Side-chain swaps in a minibinder against a bacterial FMN reductase-like protein

The binder covered a patch of loops and helices, mixing aromatic, aliphatic and polar side chains, on a bacterial NADPH-dependent FMN reductase-like domain-containing protein.

Target sequence: MKKVLILNGSPTGDKGNCAQWIKGLVKLFGKRAEVEVVHLAKASYGPALRKKIESASGLFFVTGTYWDSWGSPLQKLMEDMTELEGSAAFMGKPAAVFVLMHSVGGKGVLSRLQGALSTMGFLIPPMSGMVYSLVSDIALKSASSHAKDFWQKEDAELIVENFLKACDLQVTWTTWPVDKKDPRRKWLK

Starting binder, 64 residues: MKKITAKEAFEKLVDLVNDGDTTEGKRQARKLLEAIKDLGDEEAKAVKKLLEVVINQKDSEFYQ

In silico complex, binder last:
Amino acid sequence: MKKVLILNGSPTGDKGNCAQWIKGLVKLFGKRAEVEVVHLAKASYGPALRKKIESASGLFFVTGTYWDSWGSPLQKLMEDMTELEGSAAFMGKPAAVFVLMHSVGGKGVLSRLQGALSTMGFLIPPMSGMVYSLVSDIALKSASSHAKDFWQKEDAELIVENFLKACDLQVTWTTWPVDKKDPRRKWLK
Amino acid sequence: MKKITAKEAFEKLVDLVNDGDTTEGKRQARKLLEAIKDLGDEEAKAVKKLLEVVINQKDSEFYQ
Repeated sequence: MKKVLILNGSPTGDKGNCAQWIKGLVKLFGKRAEVEVVHLAKASYGPALRKKIESASGLFFVTGTYWDSWGSPLQKLMEDMTELEGSAAFMGKPAAVFVLMHSVGGKGVLSRLQGALSTMGFLIPPMSGMVYSLVSDIALKSASSHAKDFWQKEDAELIVENFLKACDLQVTWTTWPVDKKDPRRKWLK
Repeated sequence: MKKITAKEAFEKLVDLVNDGDTTEGKRQARKLLEAIKDLGDEEAKAVKKLLEVVINQKDSEFYQ
């Protein structure tokens, strides 16, 4: 059984729009995976969370949009996970990204977060991220002929499908060297 | 004078939502709302309402 870890980067924890979106995402996975949710605003990185990240078949990152950036709990996790660089916890592990926004700003968040995750060593599957918004949610309910030009909740099904396919890949990845003892890590004196 | 239809305004709204950042997206939404201000058809009314949603994006983003 695939183990999927959903990481909620919203500062609102288990309340708010990201938490509500995640409830739907859990239902979407259904029986195809064993899903665990961690609300990063309520759970700090430590041995328990590290073990969950290490044992997960893939990670789903969920965040709101805050001045064109992701949530601070997610940023804190990414900093704390630095110890895992070059390890099997990152290398080739599928990562999907969902970004919520009120109306604008989320595309940049999605793009930059996927770029960071790729550099950390995660596998970014095809069609593995989207942005959803209040303005598009309102538009989709209006029966406008153009409403389908926005991202729709149903687009998440394709993301889940490709993510699960990526979890089945058995590939040994090559990492670049990680010199944790480099004396030049503090170079500004 | 170039006229902009409600359909054209909706297409531009989709573009700014899908690709805009916060400051530029809201700026473009204000300009677009002004450009269709005098249109009265039902599609234009719908687009104006959506543009108002974009323009009113605030710090409530902390609760997403």

The binder's first and third helices lay against the target's stretch from L134 to F150, while its tail reached toward target Y66 and W67. All structures and binding outcomes here were computed, not measured. Each design was built on and compared with the reference, the best binder up to that point.

1. Predicted binding after T22->V and V53->S was weaker. The complex could not be modelled reliably, leaving only the old contacts as clues. T22, on helix 2, had hydrogen-bonded to target D68, and V53, on helix 3, had rested against target L134, V135 and I138. Removing a hydroxyl from the polar site or adding one to the greasy site could each have hurt.

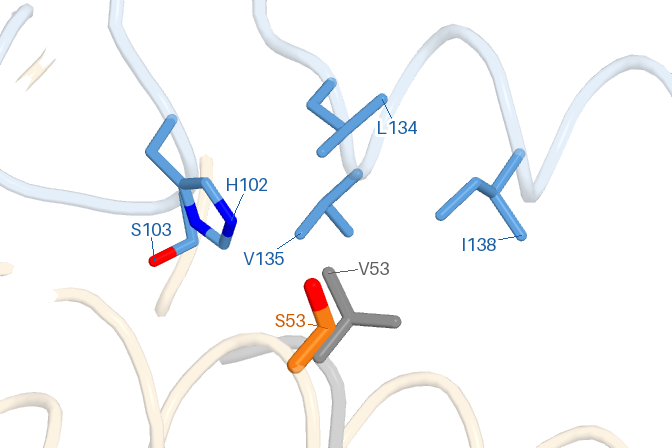
V53->S near target H102, S103, L134, V135 and I138, with the old side chain gray, the new one orange and target residues blue. The close-ups each come from a single predicted structure, whose polar contacts are dashed; the discussion ignores those that don't recur across predictions.

2. Together, F10->Y and L50->F made the binder less sticky in the prediction, with no dependable placement on the target. F10, on helix 1, had met target S144, H146 and F150, and L50, on helix 3, had covered target V135, I138 and A139. Both swaps added bulk, so crowding was plausible. The starting binder remained the reference.

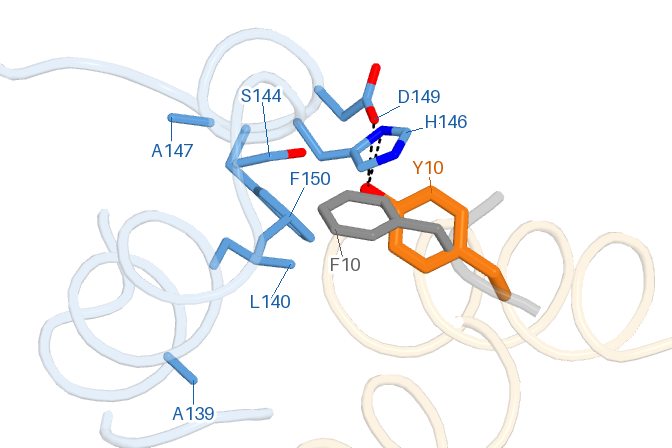
F10->Y with target residues including S144, H146 and F150.

3. In a word, the prediction for F10->W with T22->S was better. The larger ring kept target S144, H146 and F150 as partners, perhaps covering them more fully. Serine preserved a hydroxyl and hydrogen bonding to target D68, and also touched target V104. On helix 3, E43 gained a hydrogen bond to target S144, and V54 reached target V104. Neither swap could be credited alone, and both entered the reference.

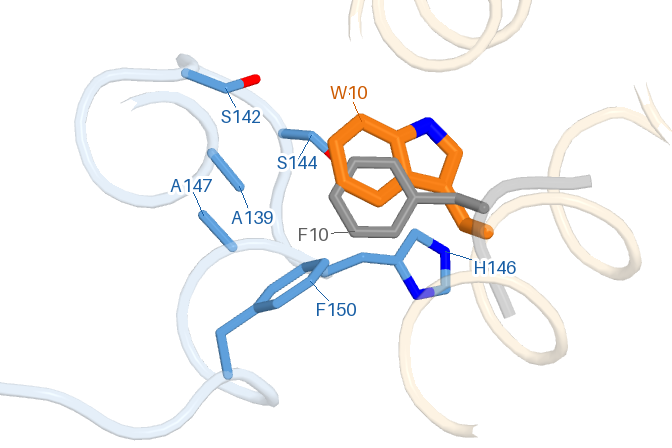
F10->W with target residues including S144, H146 and F150.

4. The K7->D, G20->Y variant gained predicted affinity. On helix 1, D7 stayed against target H146 and added a hydrogen bond, a natural pairing for carboxylate and imidazole. Loop residue 20 kept its main-chain bond to target G105, with no evident role for the new ring. In the tail, F62 picked up target P11, while V53 lost target I138. Both swaps were carried forward.

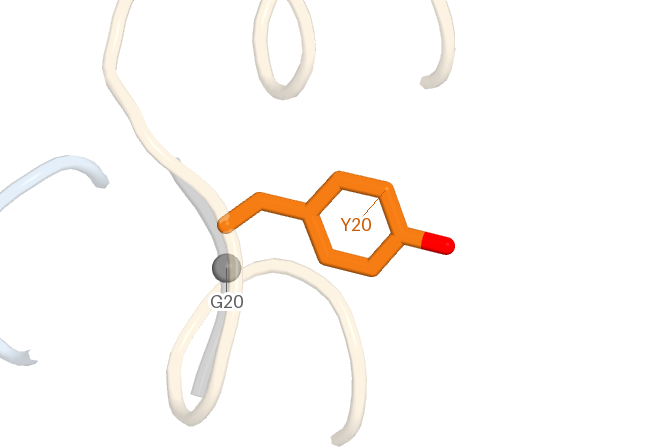
G20->Y, with no target residue close enough to draw.

5. With L50->S and D59->E, computed binding was weaker. Serine only grazed target V135 and I138, where leucine had covered them along with target A139. In the tail, E59 still lay against target W67 and bonded to its backbone, though no longer main chain to main chain. Lost hydrophobic cover seemed the likelier cost.

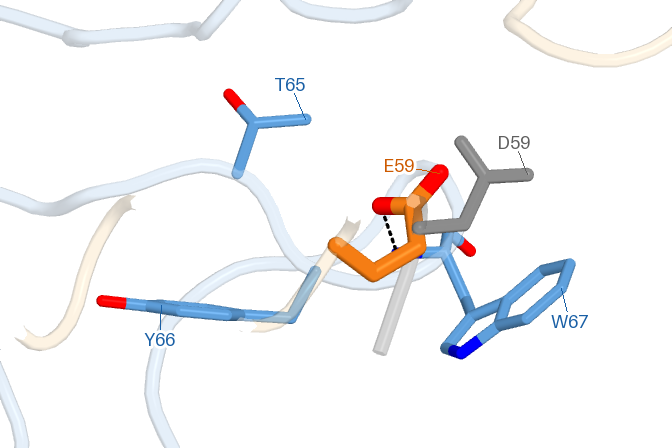
D59->E beside target T65, Y66 and W67.

6. The swaps E43->L and Q64->N left the modelled binder far less sticky. Leucine could not maintain glutamate's hydrogen bond to target S144 and leaned on target H146 instead. The terminal residue lost its faint touch on target N17. W10 found new hydrogen bonds to target H146 and D149 while D7 stopped resting against that histidine, suggesting an unfavorable rearrangement.

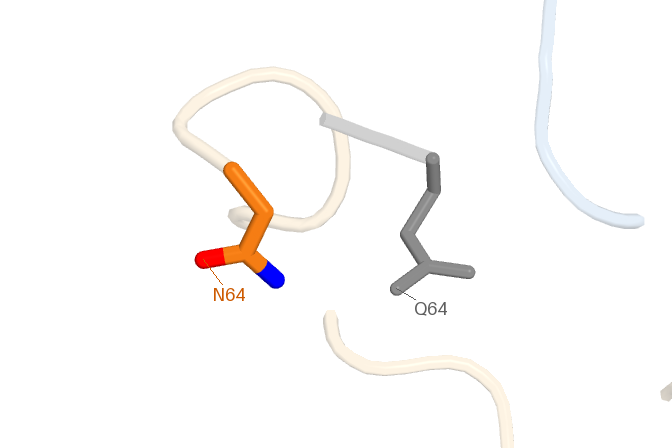
Q64->N, with the old binder laid onto the new pose and no target residue near enough to draw.

7. I would sum up the forecast for W10->R and E43->R as far worse. R10 left the ring's site on target S144, H146 and F150 for target A139 and S142, and R43 found no lasting partner. D7 also lost target H146, and L13 lost target F150. Flexible, positive side chains apparently could not hold this corner together.

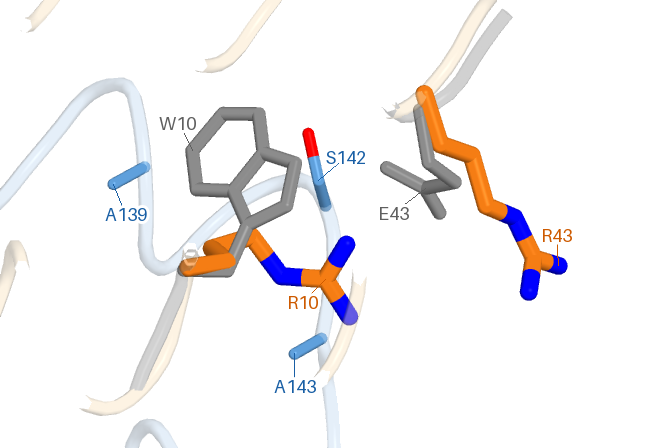
W10->R and E43->R near target A139, S142 and A143, with the old binder laid onto the new pose.

8. The design carrying D21->L and S22->N lost a great deal of predicted affinity, and its docking was too uncertain to interpret. Loop residue D21 had sat near the like-charged target D68, so removing its charge might have seemed helpful. But S22 had bonded to both that aspartate and the target's V104 backbone, an arrangement the longer asparagine may not have fitted.

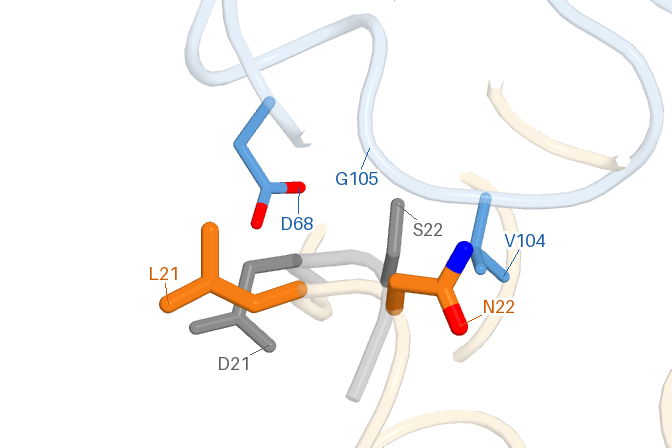
S22->N and D21->L beside target D68, V104 and G105.

9. Binding after K49->E and S60->G was predicted to be stronger. Position 49, on helix 3, had no stable target contact before or after. In the tail, G60 merely brushed target Y66 and W67, where serine had rested on the latter, but Q64 now settled against target Y66. Glycine's flexibility may have helped the tail seat itself, though a longer-range charge effect was also possible. This became the reference.

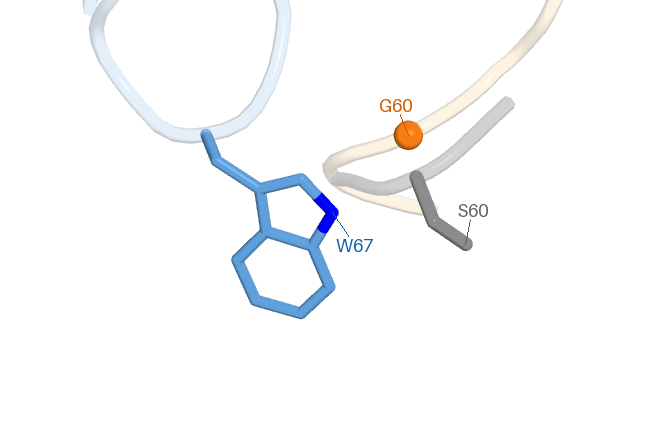
S60->G beside target W67.

10. Introducing L16->I and V54->I rendered the binder far less sticky in the calculation. Residue 16, on helix 1, still skimmed target V104, and residue 54 still met target S103 and V104. S22, however, lost its bond to the target's V104 backbone. The extra carbon at 54 might have crowded that loop, but the contacts hardly explained so large a drop.

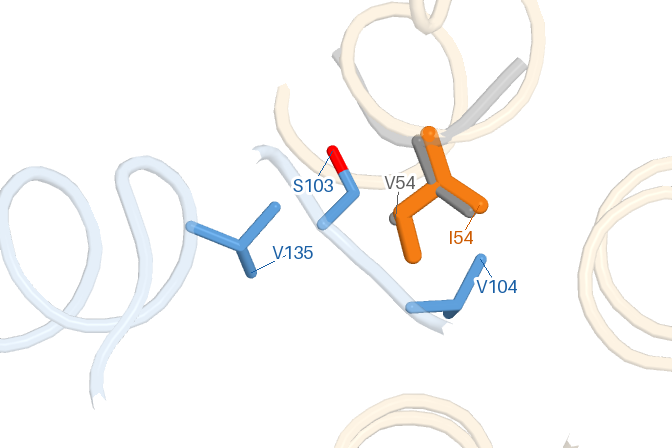
V54->I among target S103, V104 and V135.

11. For V17->H with Q64->V, the computed verdict was worse. On helix 1, histidine kept target V135, reached target M101 and F150, and hydrogen-bonded to target S133 and S136. Meanwhile V64 only grazed target N17, giving up glutamine's backbone-mediated bonds to target S10 and Y66 and its seat on target G64, Y66 and M101. Releasing the terminus may have outweighed any gain, or burying histidine may itself have been costly.

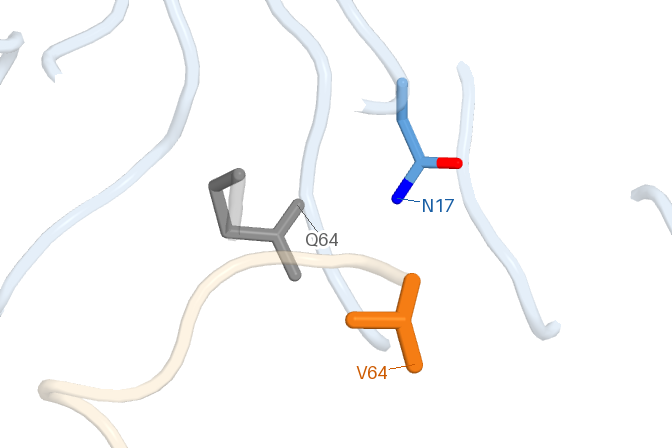
Q64->V near target N17, with the old binder laid onto the new pose.

12. The D19->Q, F62->L variant lost modelled affinity. Residue 19, on helix 1, stayed at the fringe of target K107. Leucine tucked against target G64, Y66, L100 and M101, whereas phenylalanine had only brushed target P11, T12 and Y66. These closer contacts did not explain the loss.

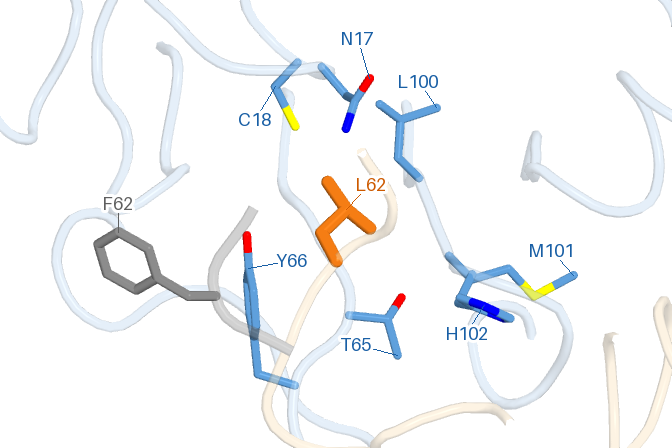
F62->L near target residues including Y66, L100 and M101, with the old binder laid onto the new pose.

13. Expected binding after E11->Y and G25->A was weaker. Both swaps firmed up glancing contacts, Y11 on helix 1 with target H146 and A25 on helix 2 with target V104. Yet Y20 lost its main-chain bond to target G105. Added bulk may have nudged the binder's loop away from its partner.

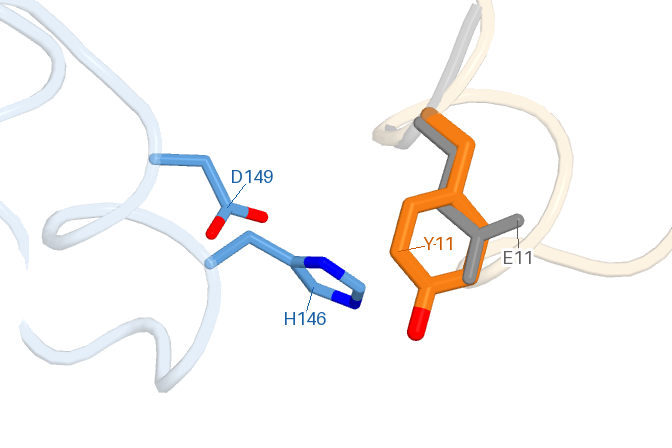
E11->Y beside target H146 and D149.

14. Pairing D21->L with N56->Q gave a binder predicted to be less sticky. Leucine stayed against target D68 without the charge repulsion, and residue 56, on helix 3, remained marginal to target H102. However, S22 lost its bond to the target's V104 backbone and Q64 slipped off target Y66. Aspartate may have helped shape the turn into helix 2.

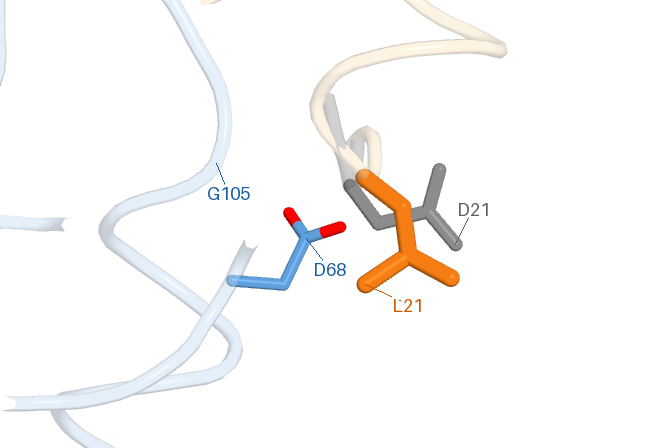
D21->L beside target D68 and G105.

15. Put briefly, the prediction for D21->H and Q57->T was far worse. H21 made only glancing contacts around target D68, and S22 again lost its bond to target V104. Just past helix 3, Q57 had bonded to the backbone of target S103 and V104. Threonine bonded only to target S103, probably being too short to span the same loop.

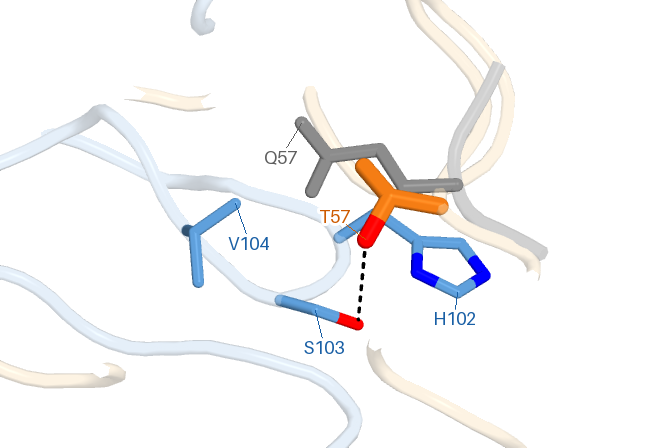
Q57->T beside target H102, S103 and V104.

16. The variant with L16->Y and Y63->E roughly kept its predicted affinity. Y16 remained peripheral to target V104. In the tail, E63 traded backbone bonds with target N17 for contact with target Y66, which Q64 no longer rested on, and V17 gained target F150. These changes may have balanced out, and the reference stood.

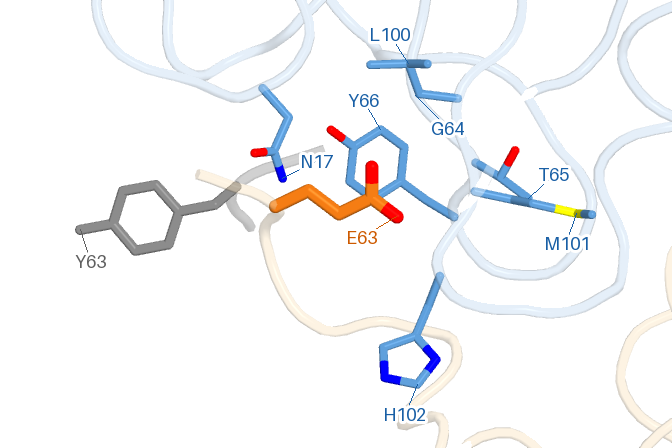
Y63->E with target residues including N17, Y66 and M101.

17. After A46->Y and V54->I, computed binding was far weaker. On helix 3, tyrosine lay against target S142 and S144, where alanine had scarcely reached the former. I54 retained target S103 and V104, while Q64 came off target Y66. Both designs containing I54 fell sharply, suggesting little spare room there, although that swap was never tested alone.

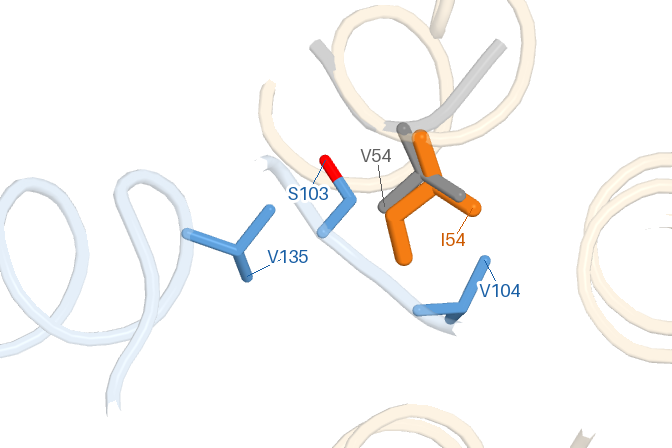
V54->I beside target S103, V104 and V135.

Design 9 was the best overall, predicted to bind far better than the start and with a confidently modelled interface. It carried K7->D, F10->W, G20->Y, T22->S, K49->E and S60->G.

Final sequence: MKKITADEAWEKLVDLVNDYDSTEGKRQARKLLEAIKDLGDEEAKAVKELLEVVINQKDGEFYQ

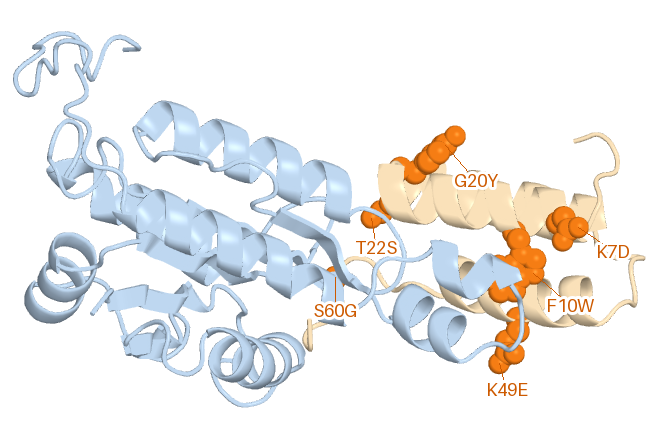
The whole final complex, with the target pale blue, the binder pale orange and side chains that differ from the start as orange spheres.

Because swaps came in pairs, preferences at single positions remained inferences. Around target S144, H146 and F150, the predictions favored tryptophan at binder position 10, flanked by hydrogen-bonding acids at 7 and 43. They favored aliphatic side chains at 13, 14, 17, 50 and 53 over target F150, V135 and I138. Along the target's H102 to G105 loop, they favored a small hydroxyl at 22, valine at 54, glutamine's reach at 57 and an intact backbone bond from 20. The tail did best with glycine at 60, D59 on target W67 and Q64 by target Y66.

The predictions argued against arginines at 10 and 43, serine at 50 or 53, extra bulk at 54, and replacing D21, despite its acidic neighbor on the target. Added contacts were no guarantee of improvement, especially when hydrogen bonds to the target's loops were lost in exchange.